Antibody Mutations Against a YgdI/YgdR Family Lipoprotein

The target is a YgdI/YgdR family lipoprotein from Verrucomicrobiaceae.

Target sequence: MIQRFCFALAALAMLACTSCSSSHYKITLRDGREFMTASKPEYNSKTGYYKFRALNDKDALIRSDEILMMNEL

Starting antibody Fv, VH and VL, each numbered sequentially along its chain: VH: EVQLQESGPSLVKPSQTLSLTCSVTGDSITSGLWSWIRKFPGNKLEYMGYILGLGSTNYHPSLKSRISITRDTSKNQYYLQLNSVTTEDTATYYCARALKNYWGQGTSVTVSS VL: DIVLTQSPATLSVTPGDSVSLSCRASQSISSVLHWYQQKSHESPRLLIKYASTLQSGIPSRFSGSGSGTDFTLSINSVETEDFGMYFCQQMRSLPFTFGGGTKLEIK

Structure prediction before any mutation:
Amino acid sequence: MIQRFCFALAALAMLACTSCSSSHYKITLRDGREFMTASKPEYNSKTGYYKFRALNDKDALIRSDEILMMNEL
Amino acid sequence: EVQLQESGPSLVKPSQTLSLTCSVTGDSITSGLWSWIRKFPGNKLEYMGYILGLGSTNYHPSLKSRISITRDTSKNQYYLQLNSVTTEDTATYYCARALKNYWGQGTSVTVSS
Amino acid sequence: DIVLTQSPATLSVTPGDSVSLSCRASQSISSVLHWYQQKSHESPRLLIKYASTLQSGIPSRFSGSGSGTDFTLSINSVETEDFGMYFCQQMRSLPFTFGGGTKLEIK
């Protein structure tokens, strides 16, 4: 049940994604940076941002046009 | 079939640099999360750090001043350097593709005079 | 650093017994907890990712549960090949850490 879905019930982009699916992704940015996530990045079409859990105990946002690719690890 | 194999010295003197190679076959190291993990006497595991496919690394904070993880994509190998070793660095060293069931067999390294 | 405390340190059982191994995190790690088995003279083997996702090739007698700080690895009807060390690992936050392990041994 819990492991099969992640529903972003976050009220604001600053809130933790309590129902996000745990998973690790590599994000490659158009500027050449790459980093690892602690959750599957979830797109919000109203804001244009992906939301994910970072490896520093915080949620993070990144604008979709900054991303070159995302790969599940 | 993905295979990983550690190679390097089994005995290193204190204050020297430990250098290990992980040779990977069956998949490209440009995909995935490639790790160095060590097991101390007494069965304690430590995650030393990782390298991603474009060369980005992350290191355990206690090792950051003396660890380096690098790669050579043309040889499909990645490497561990650990500088200024002491007897506390005596361990079995593993290379692994994180989040997959691909591990090297491990290489035992003793730091001793 | 997130400390993972595994208990018991040693668990002595007879083949056929069902057992549970505990891993407790010093702070919430959501479900980003992985379980490994390591037999004597072998490399670790990944059993379960993300608290409960059984890995390919791992017998169905293994299962995992938990989230937040309390996690359990369960083995339904232990077989002789299951004896060895079991480690939990968190990959929620850097640095990634392992628990101290539970030794599963024959009674």
């Amino acid at each position: 049940m819990i492991q099969r879905f992640c529903f972003a019930l976050a009220a604001l982009a600053m809130l933790a994604c309590t129902s996000c699916s745990s998973s690790h992704y590599k994000i490659t940015l158009r500027d050449g940076r790459e980093f690892m996530t602690a959750s599957k990045p979830e797109y919000n079409s109203k804001t244009g941002y992906y939301k994910f859990r970072a490896l520093n105990d915080k949620d993070a946002l990144i604008r979709s046009d900054e991303i070159l690719m995302m790969n599940e690890l | 079939e993905v295979q990983l194999q550690e190679s390097g010295p089994s005995l290193v003197k204190p204050s020297q640099t430990l250098s290990l190679t992980c040779s990977v076959t069956g998949d490209s190291i440009t995909s995935g999360l490639w790790s160095w993990i060590r097991k101390f006497p007494g069965n304690k595991l430590e995650y030393m750090g990782y390298i991603l496919g474009l060369g980005s690394t992350n290191y355990h904070p206690s090792l950051k001043s003396r660890i380096s993880i690098t790669r050579d994509t043309s040889k499909n190998q990645y490497y561990l350097q650990l500088n200024s070793v002491t007897t506390e660095d005596t361990a079995t060293y593993y290379c692994a593709r994180a989040l997959k069931n691909y591990w090297g067999q491990g290489t035992s390294v003793t730091v001793s005079s | 650093d997130i400390v993972l405390t595994q208990s018991p340190a040693t668990l002595s059982v007879t083949p056929g017994d069902s057992v549970s191994l505990s891993c407790r995190a010093s702070q919430s790690i959501s479900s980003v907890l992985h379980w490994y088995q390591q037999k004597s003279h072998e490399s670790p083997r990944l059993l379960i990712k993300y608290a409960s996702t059984l890995q390919s090739g791992i017998p169905s007698r293994f299962s995992g549960s938990g989230s937040g700080t309390d996690f359990t690895l369960s083995i339904n009807s232990v077989e002789t090949e299951d004896f060895g060390m079991y480690f939990c690992q968190q990959m929620r936050s850097l640095p990634f850490t392992f628990g101290g392990g539970t030794k599963l041994e024959i009674k």

Every structure and every binding outcome described here is computed; none has been measured in a laboratory.

1. Rate the VL mutation F96W as positive, negative, or null for affinity. Negative, most likely, and the predicted loss is large, so the parent sequence stays as it is. F96 sits in CDR-L3, where its ring packs against target M36 and L55. With W96 the model settles on no dependable placement, so no new contacts can be read. Tryptophan is also aromatic and mostly hydrophobic, but it is larger, and the space beside M36 and L55 may not accommodate the extra bulk.

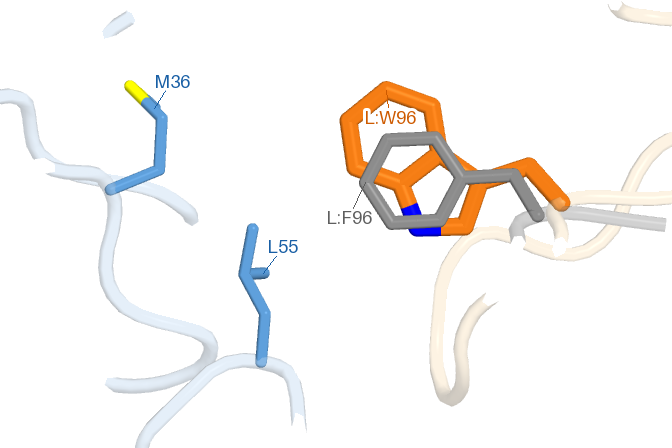
Close-up of VL F96W near target M36 and L55, with the old side chain in gray, the new one in orange and the target's residues in blue. In every panel, a dashed line is a polar contact in that particular model; some don't hold up in repeat predictions, and the text doesn't count them.

2. I'd welcome your opinion on whether F96Y, at the same VL position, pushes the affinity of the binder up or down. Down, by a wide margin in the prediction, and F96 is kept. The parent's phenylalanine packs on target M36 and L55; for Y96 the model again offers no pose worth trusting. Tyrosine is nearly the same size as phenylalanine but carries a polar hydroxyl, which may be poorly suited to these two hydrophobic neighbors.

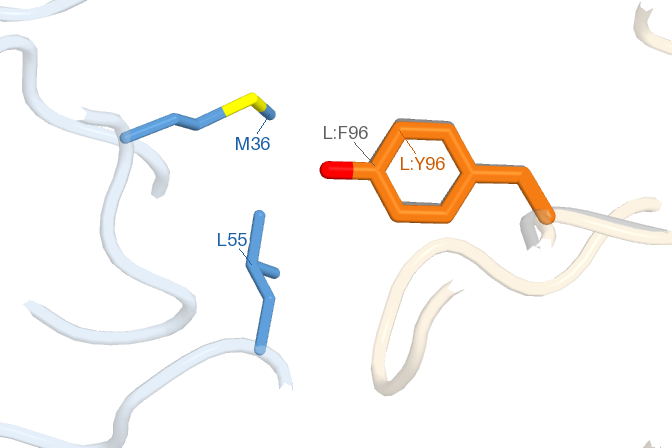
Close-up of VL F96Y, the variant laid onto the earlier design's pose, with target M36 and L55.

3. In terms of binding, is the VH L33I variant an improvement or a regression over the parent sequence? A regression, by the model's estimate, so L33 remains. This CDR-H1 leucine packs on target M36 and L73. I33 keeps M36 but loses L73. Elsewhere, VH L52 no longer packs on target K26, and the VL R92 side chain drops its hydrogen bond to the backbone of target A54. Isoleucine is as greasy as leucine but branches closer to the backbone, so it may simply fail to reach L73.

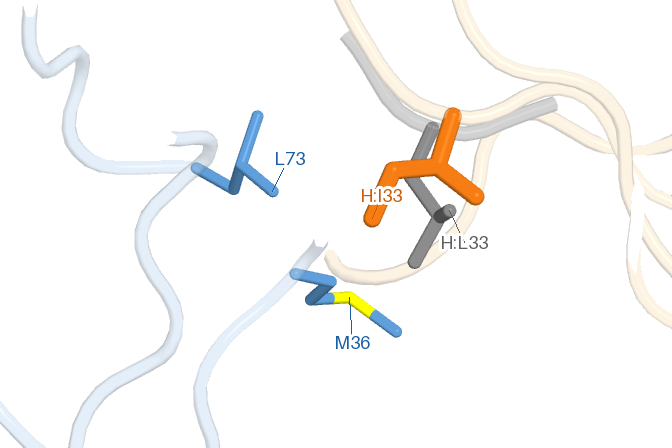
Close-up of VH L33I with target M36 and L73.

4. True or false: the VH mutation L54W makes the binder a weaker binder of the target. True, it is predicted to become much weaker, and the parent sequence is retained. L54, in CDR-H2, packs on target E34 and also makes a hydrogen bond to E34 through its own backbone. W54 still packs on E34, but the backbone hydrogen bond is gone. A likely reason is size: the bulky, rigid tryptophan may keep the loop from sitting where that bond can form.

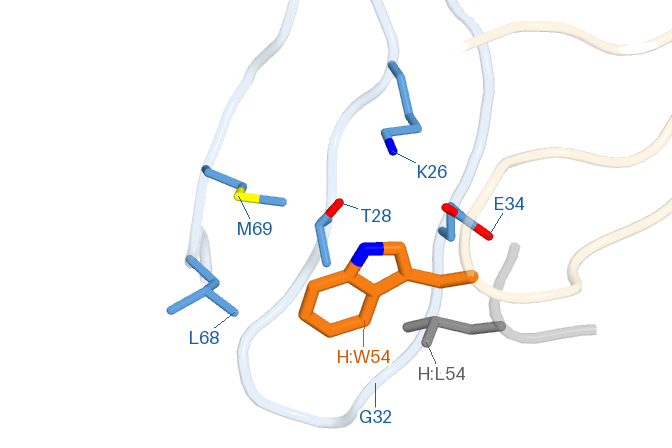
Close-up of VH L54W with target K26, T28, G32, E34, L68 and M69.

5. Rate the VL mutation L94I as positive, negative, or null for affinity. Null, most likely; the variant is predicted to bind about as well as the parent sequence, which is not replaced. L94, in CDR-L3, pairs backbone to backbone with target L55 and packs on it, and I94 does both as well. VH Y50 also comes to pack on L55, while VL R92 loses its contacts with target A54 and D57, and VL S93 its hydrogen bond to D57. The even result probably reflects the swap of one hydrophobic side chain for another of equal size.

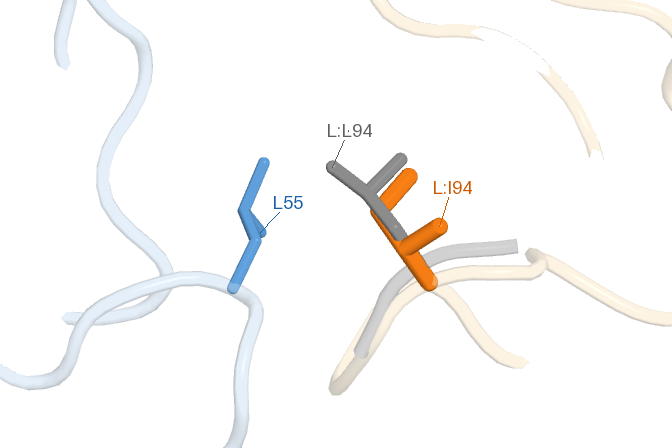
Close-up of VL L94I with target L55.

6. I'd welcome your opinion on whether VH L99R/VL L94G pushes the affinity of the binder up or down. Down, and the predicted drop is large; neither mutation is carried forward. VH L99, in CDR-H3, packs on target H24 and L73, while VL L94 pairs with and packs on target L55. The model finds no reliable pose for the double variant. Placing a charge where a leucine met L73, or removing the side chain that covered L55, could each do harm, and this variant cannot separate them.

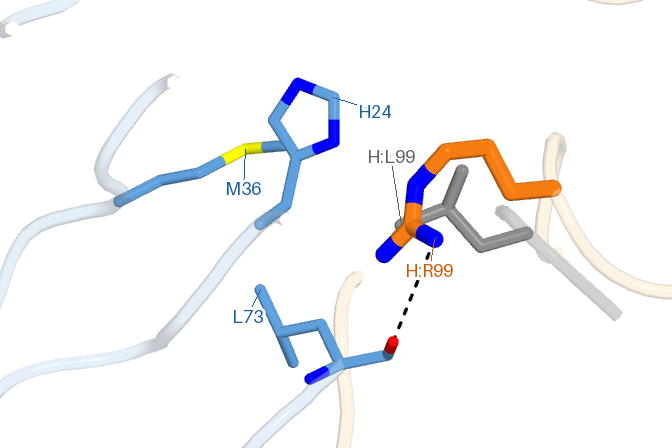
Close-up of VH L99R with target H24, M36 and L73.

7. In terms of binding, is the VH Y50S variant an improvement or a regression over the parent sequence? An improvement, according to the prediction, and a clear one, so S50 joins the parent sequence from here on. Y50, in CDR-H2, packs on target M36, whereas S50 has no lasting contact with the target. VH L52 gains packing on target L73. On the VL side, R92 loses its contacts with A54 and D57, and S93 its hydrogen bond to D57. The gain may come from room: a small serine could let the neighboring L52 settle more fully.

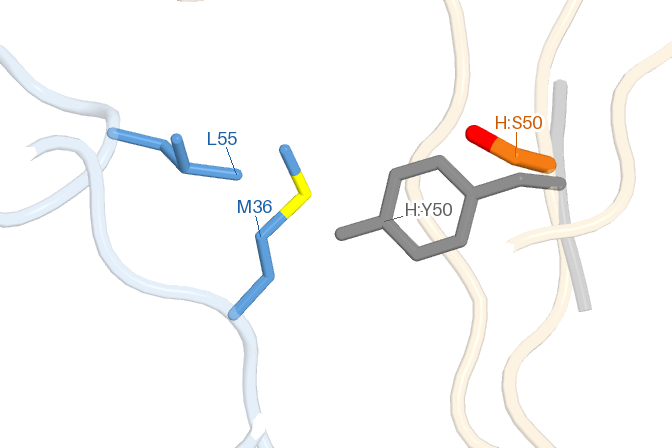
Close-up of VH Y50S with target M36 and L55.

8. True or false: VL V32N/L94I makes the binder a weaker binder of the target. True, it is predicted to become weaker, and the parent sequence stands. V32, in CDR-L1, only grazes target S22, H24 and A38; N32 hydrogen-bonds through its side chain to the backbone of A38. I94 keeps both of the leucine's contacts with L55, and VL Q27 gains a hydrogen bond to target D57. The contacts therefore don't explain the loss. L94I was close to neutral alone, which casts suspicion on V32N, but that was in an earlier parent.

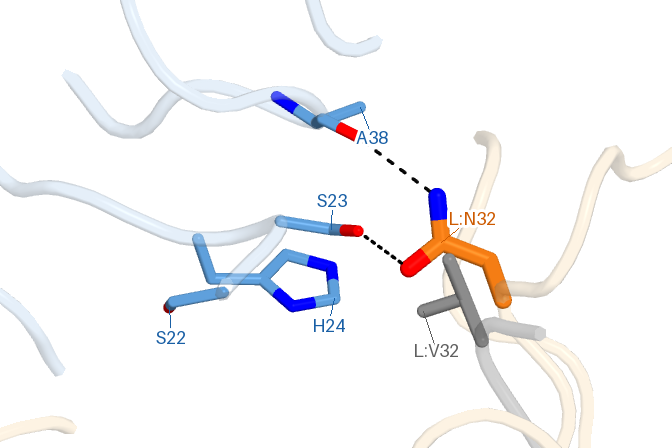
Close-up of VL V32N with target S22, S23, H24 and A38.

9. Rate VH L52N/VL S31H as positive, negative, or null for affinity. Negative, most likely, with a large predicted loss, and both positions revert to the parent's residues. VH L52, in CDR-H2, packs on target K26, E34, F35 and L73; VL S31, in CDR-L1, makes only slight contact with S22. No trustworthy pose emerges for the pair. Exchanging a well-packed leucine for polar asparagine is the likelier source of trouble, though the two mutations were not tested apart.

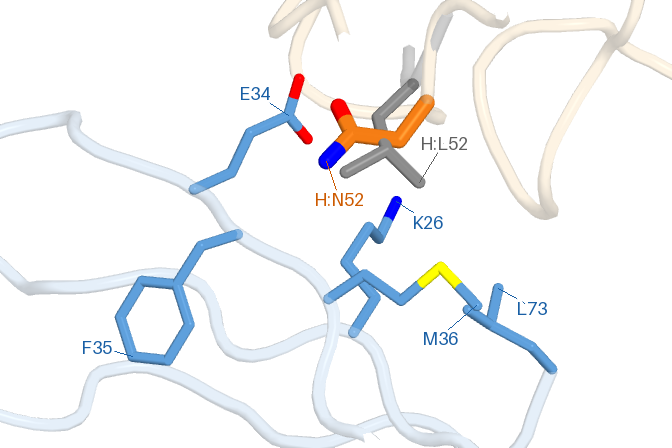
Close-up of VH L52N, the variant laid onto the earlier design's pose, with target K26, E34, F35, M36 and L73.

10. I'd welcome your opinion on whether VH L54R/VL H34N pushes the affinity of the binder up or down. Up, in the model's view, and plainly so; both mutations enter the parent sequence. R54 keeps the packing on target E34 and the backbone hydrogen bond to it, and its side chain adds a hydrogen bond to the backbone of target G32. VL N34, in CDR-L1, gives up a faint contact with H24. VH N58 now packs on L55, and VL M91 on H24. Arginine's positive charge near the negative E34 plausibly helps, but the share owed to H34N is unknown.

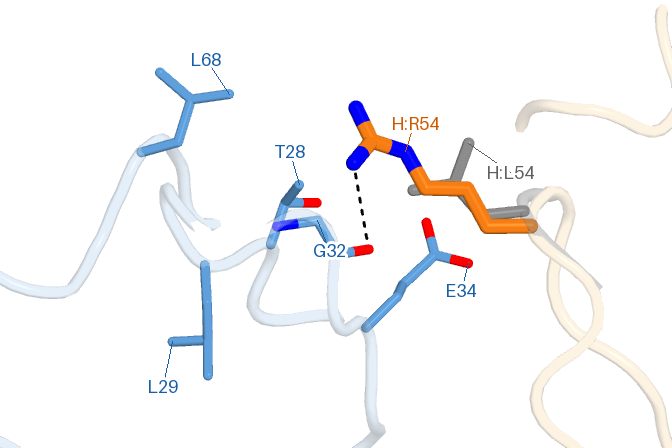
Close-up of VH L54R with target T28, L29, G32, E34 and L68.

11. In terms of binding, is the VH L99V/VL Y50R variant an improvement or a regression over the parent sequence? A regression, and a large one by prediction, so the parent sequence is unchanged. VH V99 still packs on target H24 and L73. VL Y50, in CDR-L2, packs on S22, S23 and H24 and hydrogen-bonds with all three; R50 keeps only S23 and adds a hydrogen bond to the backbone of A38. The binder also shifts, and VH T30 loses its backbone hydrogen bond to K26. Losing the tyrosine's mix of ring and hydroxyl may matter most, but the mutations came together.

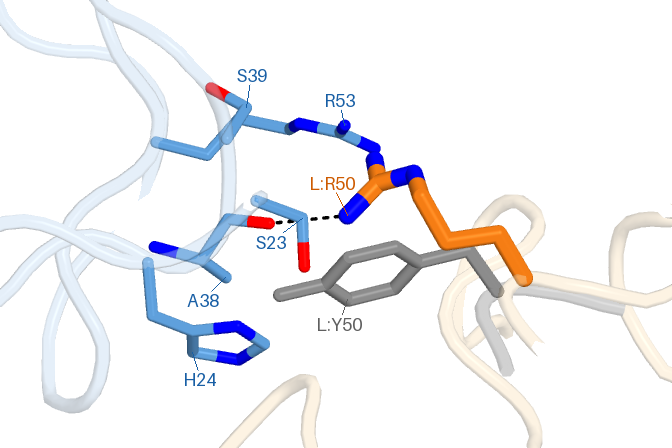
Close-up of VL Y50R, the old binder laid onto the new pose, with target S23, H24, A38, S39 and R53.

12. True or false: the VL mutation Q27A makes the binder a weaker binder of the target. False; its predicted binding barely shifts, and the parent sequence keeps Q27. This CDR-L1 glutamine makes only marginal contact with target D57, and A27 makes none that lasts. With so little contact to begin with, trimming the side chain probably costs little.

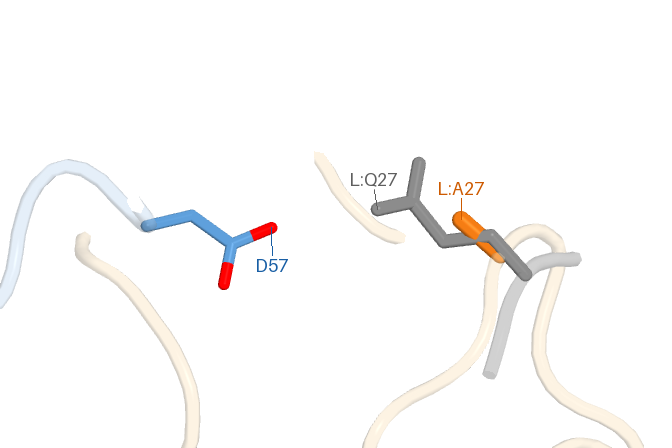
Close-up of VL Q27A with target D57.

13. Rate VH L52Y/VL L94W as positive, negative, or null for affinity. Negative, most likely, and strongly so in the prediction; both leucines stay. VH Y52 packs on target K26 and M36 but gives up E34, F35 and L73. VL W94 retains its backbone pairing with L55 and its packing there. The binder shifts, and VH T30, L33 and S56 lose contacts with K26, L73 and E34 respectively. Tyrosine's larger ring may not fit the space leucine fills at position 52, though W94 could contribute as well.

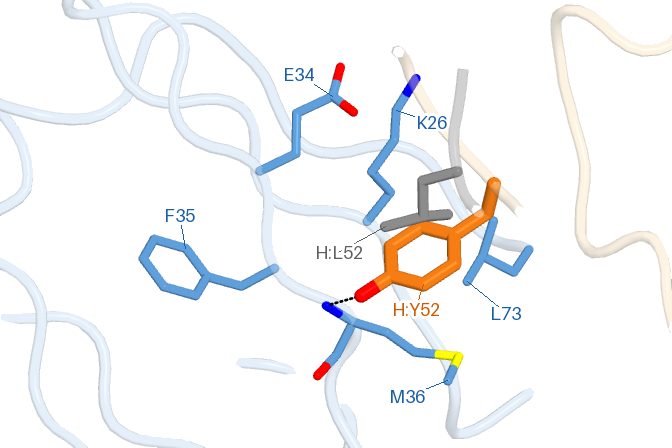
Close-up of VH L52Y with target K26, E34, F35, M36 and L73.

14. I'd welcome your opinion on whether the VH mutation G53A pushes the affinity of the binder up or down. Down, the model predicts, so G53 is kept. This CDR-H2 glycine makes a backbone hydrogen bond to target E34. A53 loses it and packs on K26 instead. VH S56 and VL Q27 gain hydrogen bonds to E34 and D57, but VH T30 loses its backbone bond to K26, L33 its packing on L73, and L52 its packing on K26. Even one added methyl group may be too much where the loop backbone meets the target.

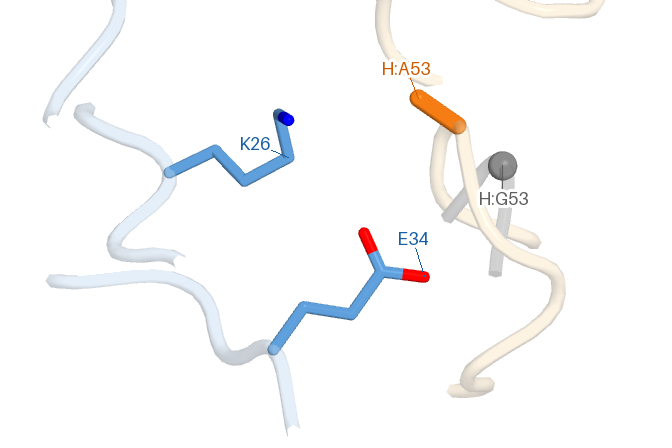
Close-up of VH G53A with target K26 and E34.

15. In terms of binding, is the VH S56I/L99P variant an improvement or a regression over the parent sequence? A regression, predicted to be large, and neither mutation is adopted. The S56 side chain, in CDR-H2, hydrogen-bonds to the backbone of target E34; I56 can only pack on E34. P99 still packs on H24 and L73, as the leucine did. VH T30 loses its bond to K26, L33 its contact with L73, and L52 trades E34 for M36. Isoleucine's side chain cannot hydrogen-bond, which may account for part of the loss, but proline's rigidity in CDR-H3 may too.

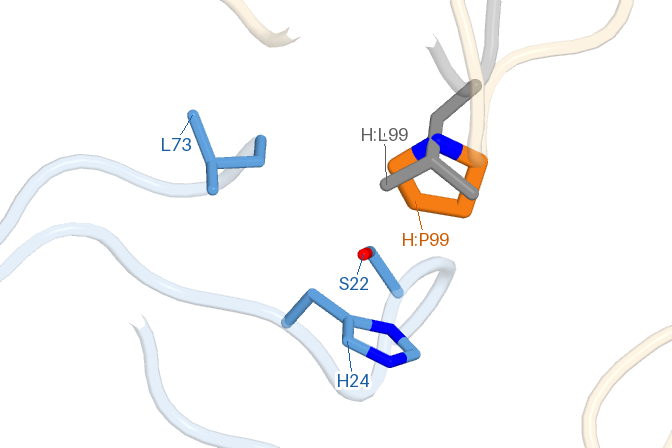
Close-up of VH L99P with target S22, H24 and L73.

16. True or false: VH L52I/VL M91Y makes the binder a weaker binder of the target. True, it is expected to become much weaker, and the parent sequence holds. VH L52 packs on target K26, E34, F35 and L73. VL M91, in CDR-L3, packs on H24 and makes a backbone hydrogen bond to it. The model cannot place this variant with any assurance. Isoleucine's different branching and tyrosine's greater bulk are both possible causes, and nothing here separates them.

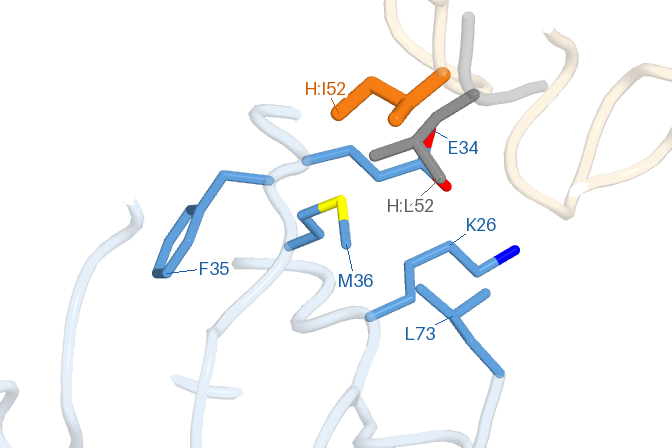
Close-up of VH L52I, the variant laid onto the earlier design's pose, with target K26, E34, F35, M36 and L73.

17. Rate VH R54L/VL M91D as positive, negative, or null for affinity. Negative, most likely, with a large predicted loss, so R54 and M91 both remain. R54 packs on target E34, bonds to it through the backbone, and reaches the backbone of G32 with its side chain; M91 packs on and bonds to H24. No dependable pose is found for the variant. L54 was workable in earlier parents, so the acidic D91 in place of a hydrophobic methionine is the stronger suspect, without being proven.

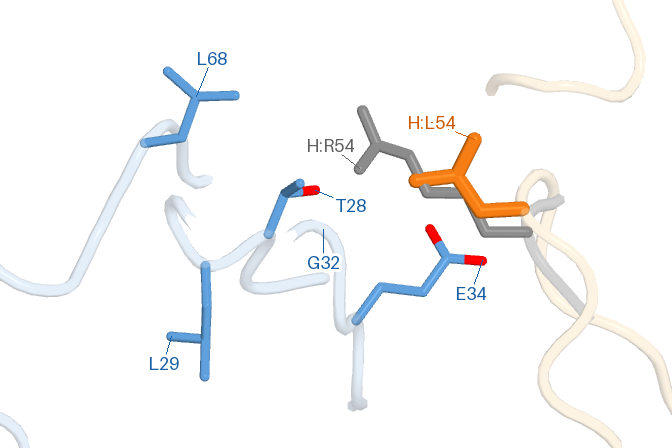
Close-up of VH R54L with target T28, L29, G32, E34 and L68.

The best design overall carries VH Y50S, VH L54R and VL H34N, and is predicted to bind far better than the starting antibody.

Final design, VH and VL: VH: EVQLQESGPSLVKPSQTLSLTCSVTGDSITSGLWSWIRKFPGNKLEYMGSILGRGSTNYHPSLKSRISITRDTSKNQYYLQLNSVTTEDTATYYCARALKNYWGQGTSVTVSS VL: DIVLTQSPATLSVTPGDSVSLSCRASQSISSVLNWYQQKSHESPRLLIKYASTLQSGIPSRFSGSGSGTDFTLSINSVETEDFGMYFCQQMRSLPFTFGGGTKLEIK

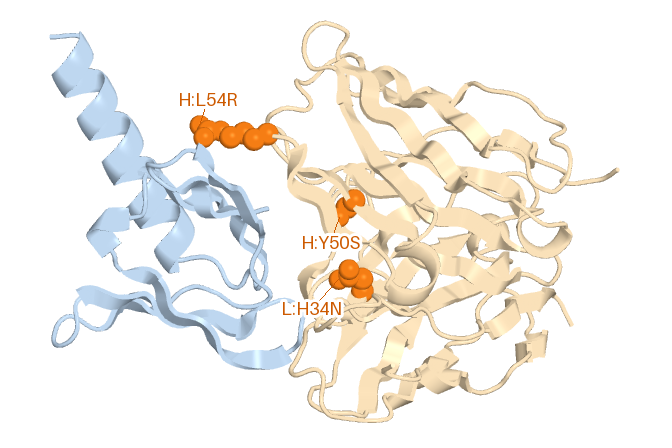
The whole final complex, target in pale blue and binder in pale orange, with the side chains that differ from the start shown as orange spheres.

What does this target want from a binder? The predictions favor a hydrophobic core against target F35, M36, L55 and L73, supplied by VH L33, L52 and L99 with VL L94 and F96. Shape matters there as much as greasiness. F96 tolerates neither a larger ring nor an added hydroxyl, and L33 does not welcome isoleucine. At VH 52, asparagine, tyrosine and isoleucine all fare badly, though each came with a second mutation. L99 was likewise changed only in company, so its needs are less certain. VL 94 accepts isoleucine when changed alone.

Around target E34, the predictions favor a close-fitting CDR-H2: glycine at VH 53, a small serine at 50, and arginine at 54, the last supported only alongside VL H34N. Tryptophan at 54 is best avoided. Serine at 56 looks useful for its hydrogen bond, but its one replacement was paired with a proline.

Near target H24, VL Y50 and M91 appear worth keeping, with the same caution about paired mutations. VL R92 and S93 lie near target D57, with R92 forming a salt bridge to it, but neither was ever mutated. VL Q27 seems free to change. Overall, the predictions advise against adding bulk, polarity or charge to the hydrophobic core, and against crowding the loop that meets E34.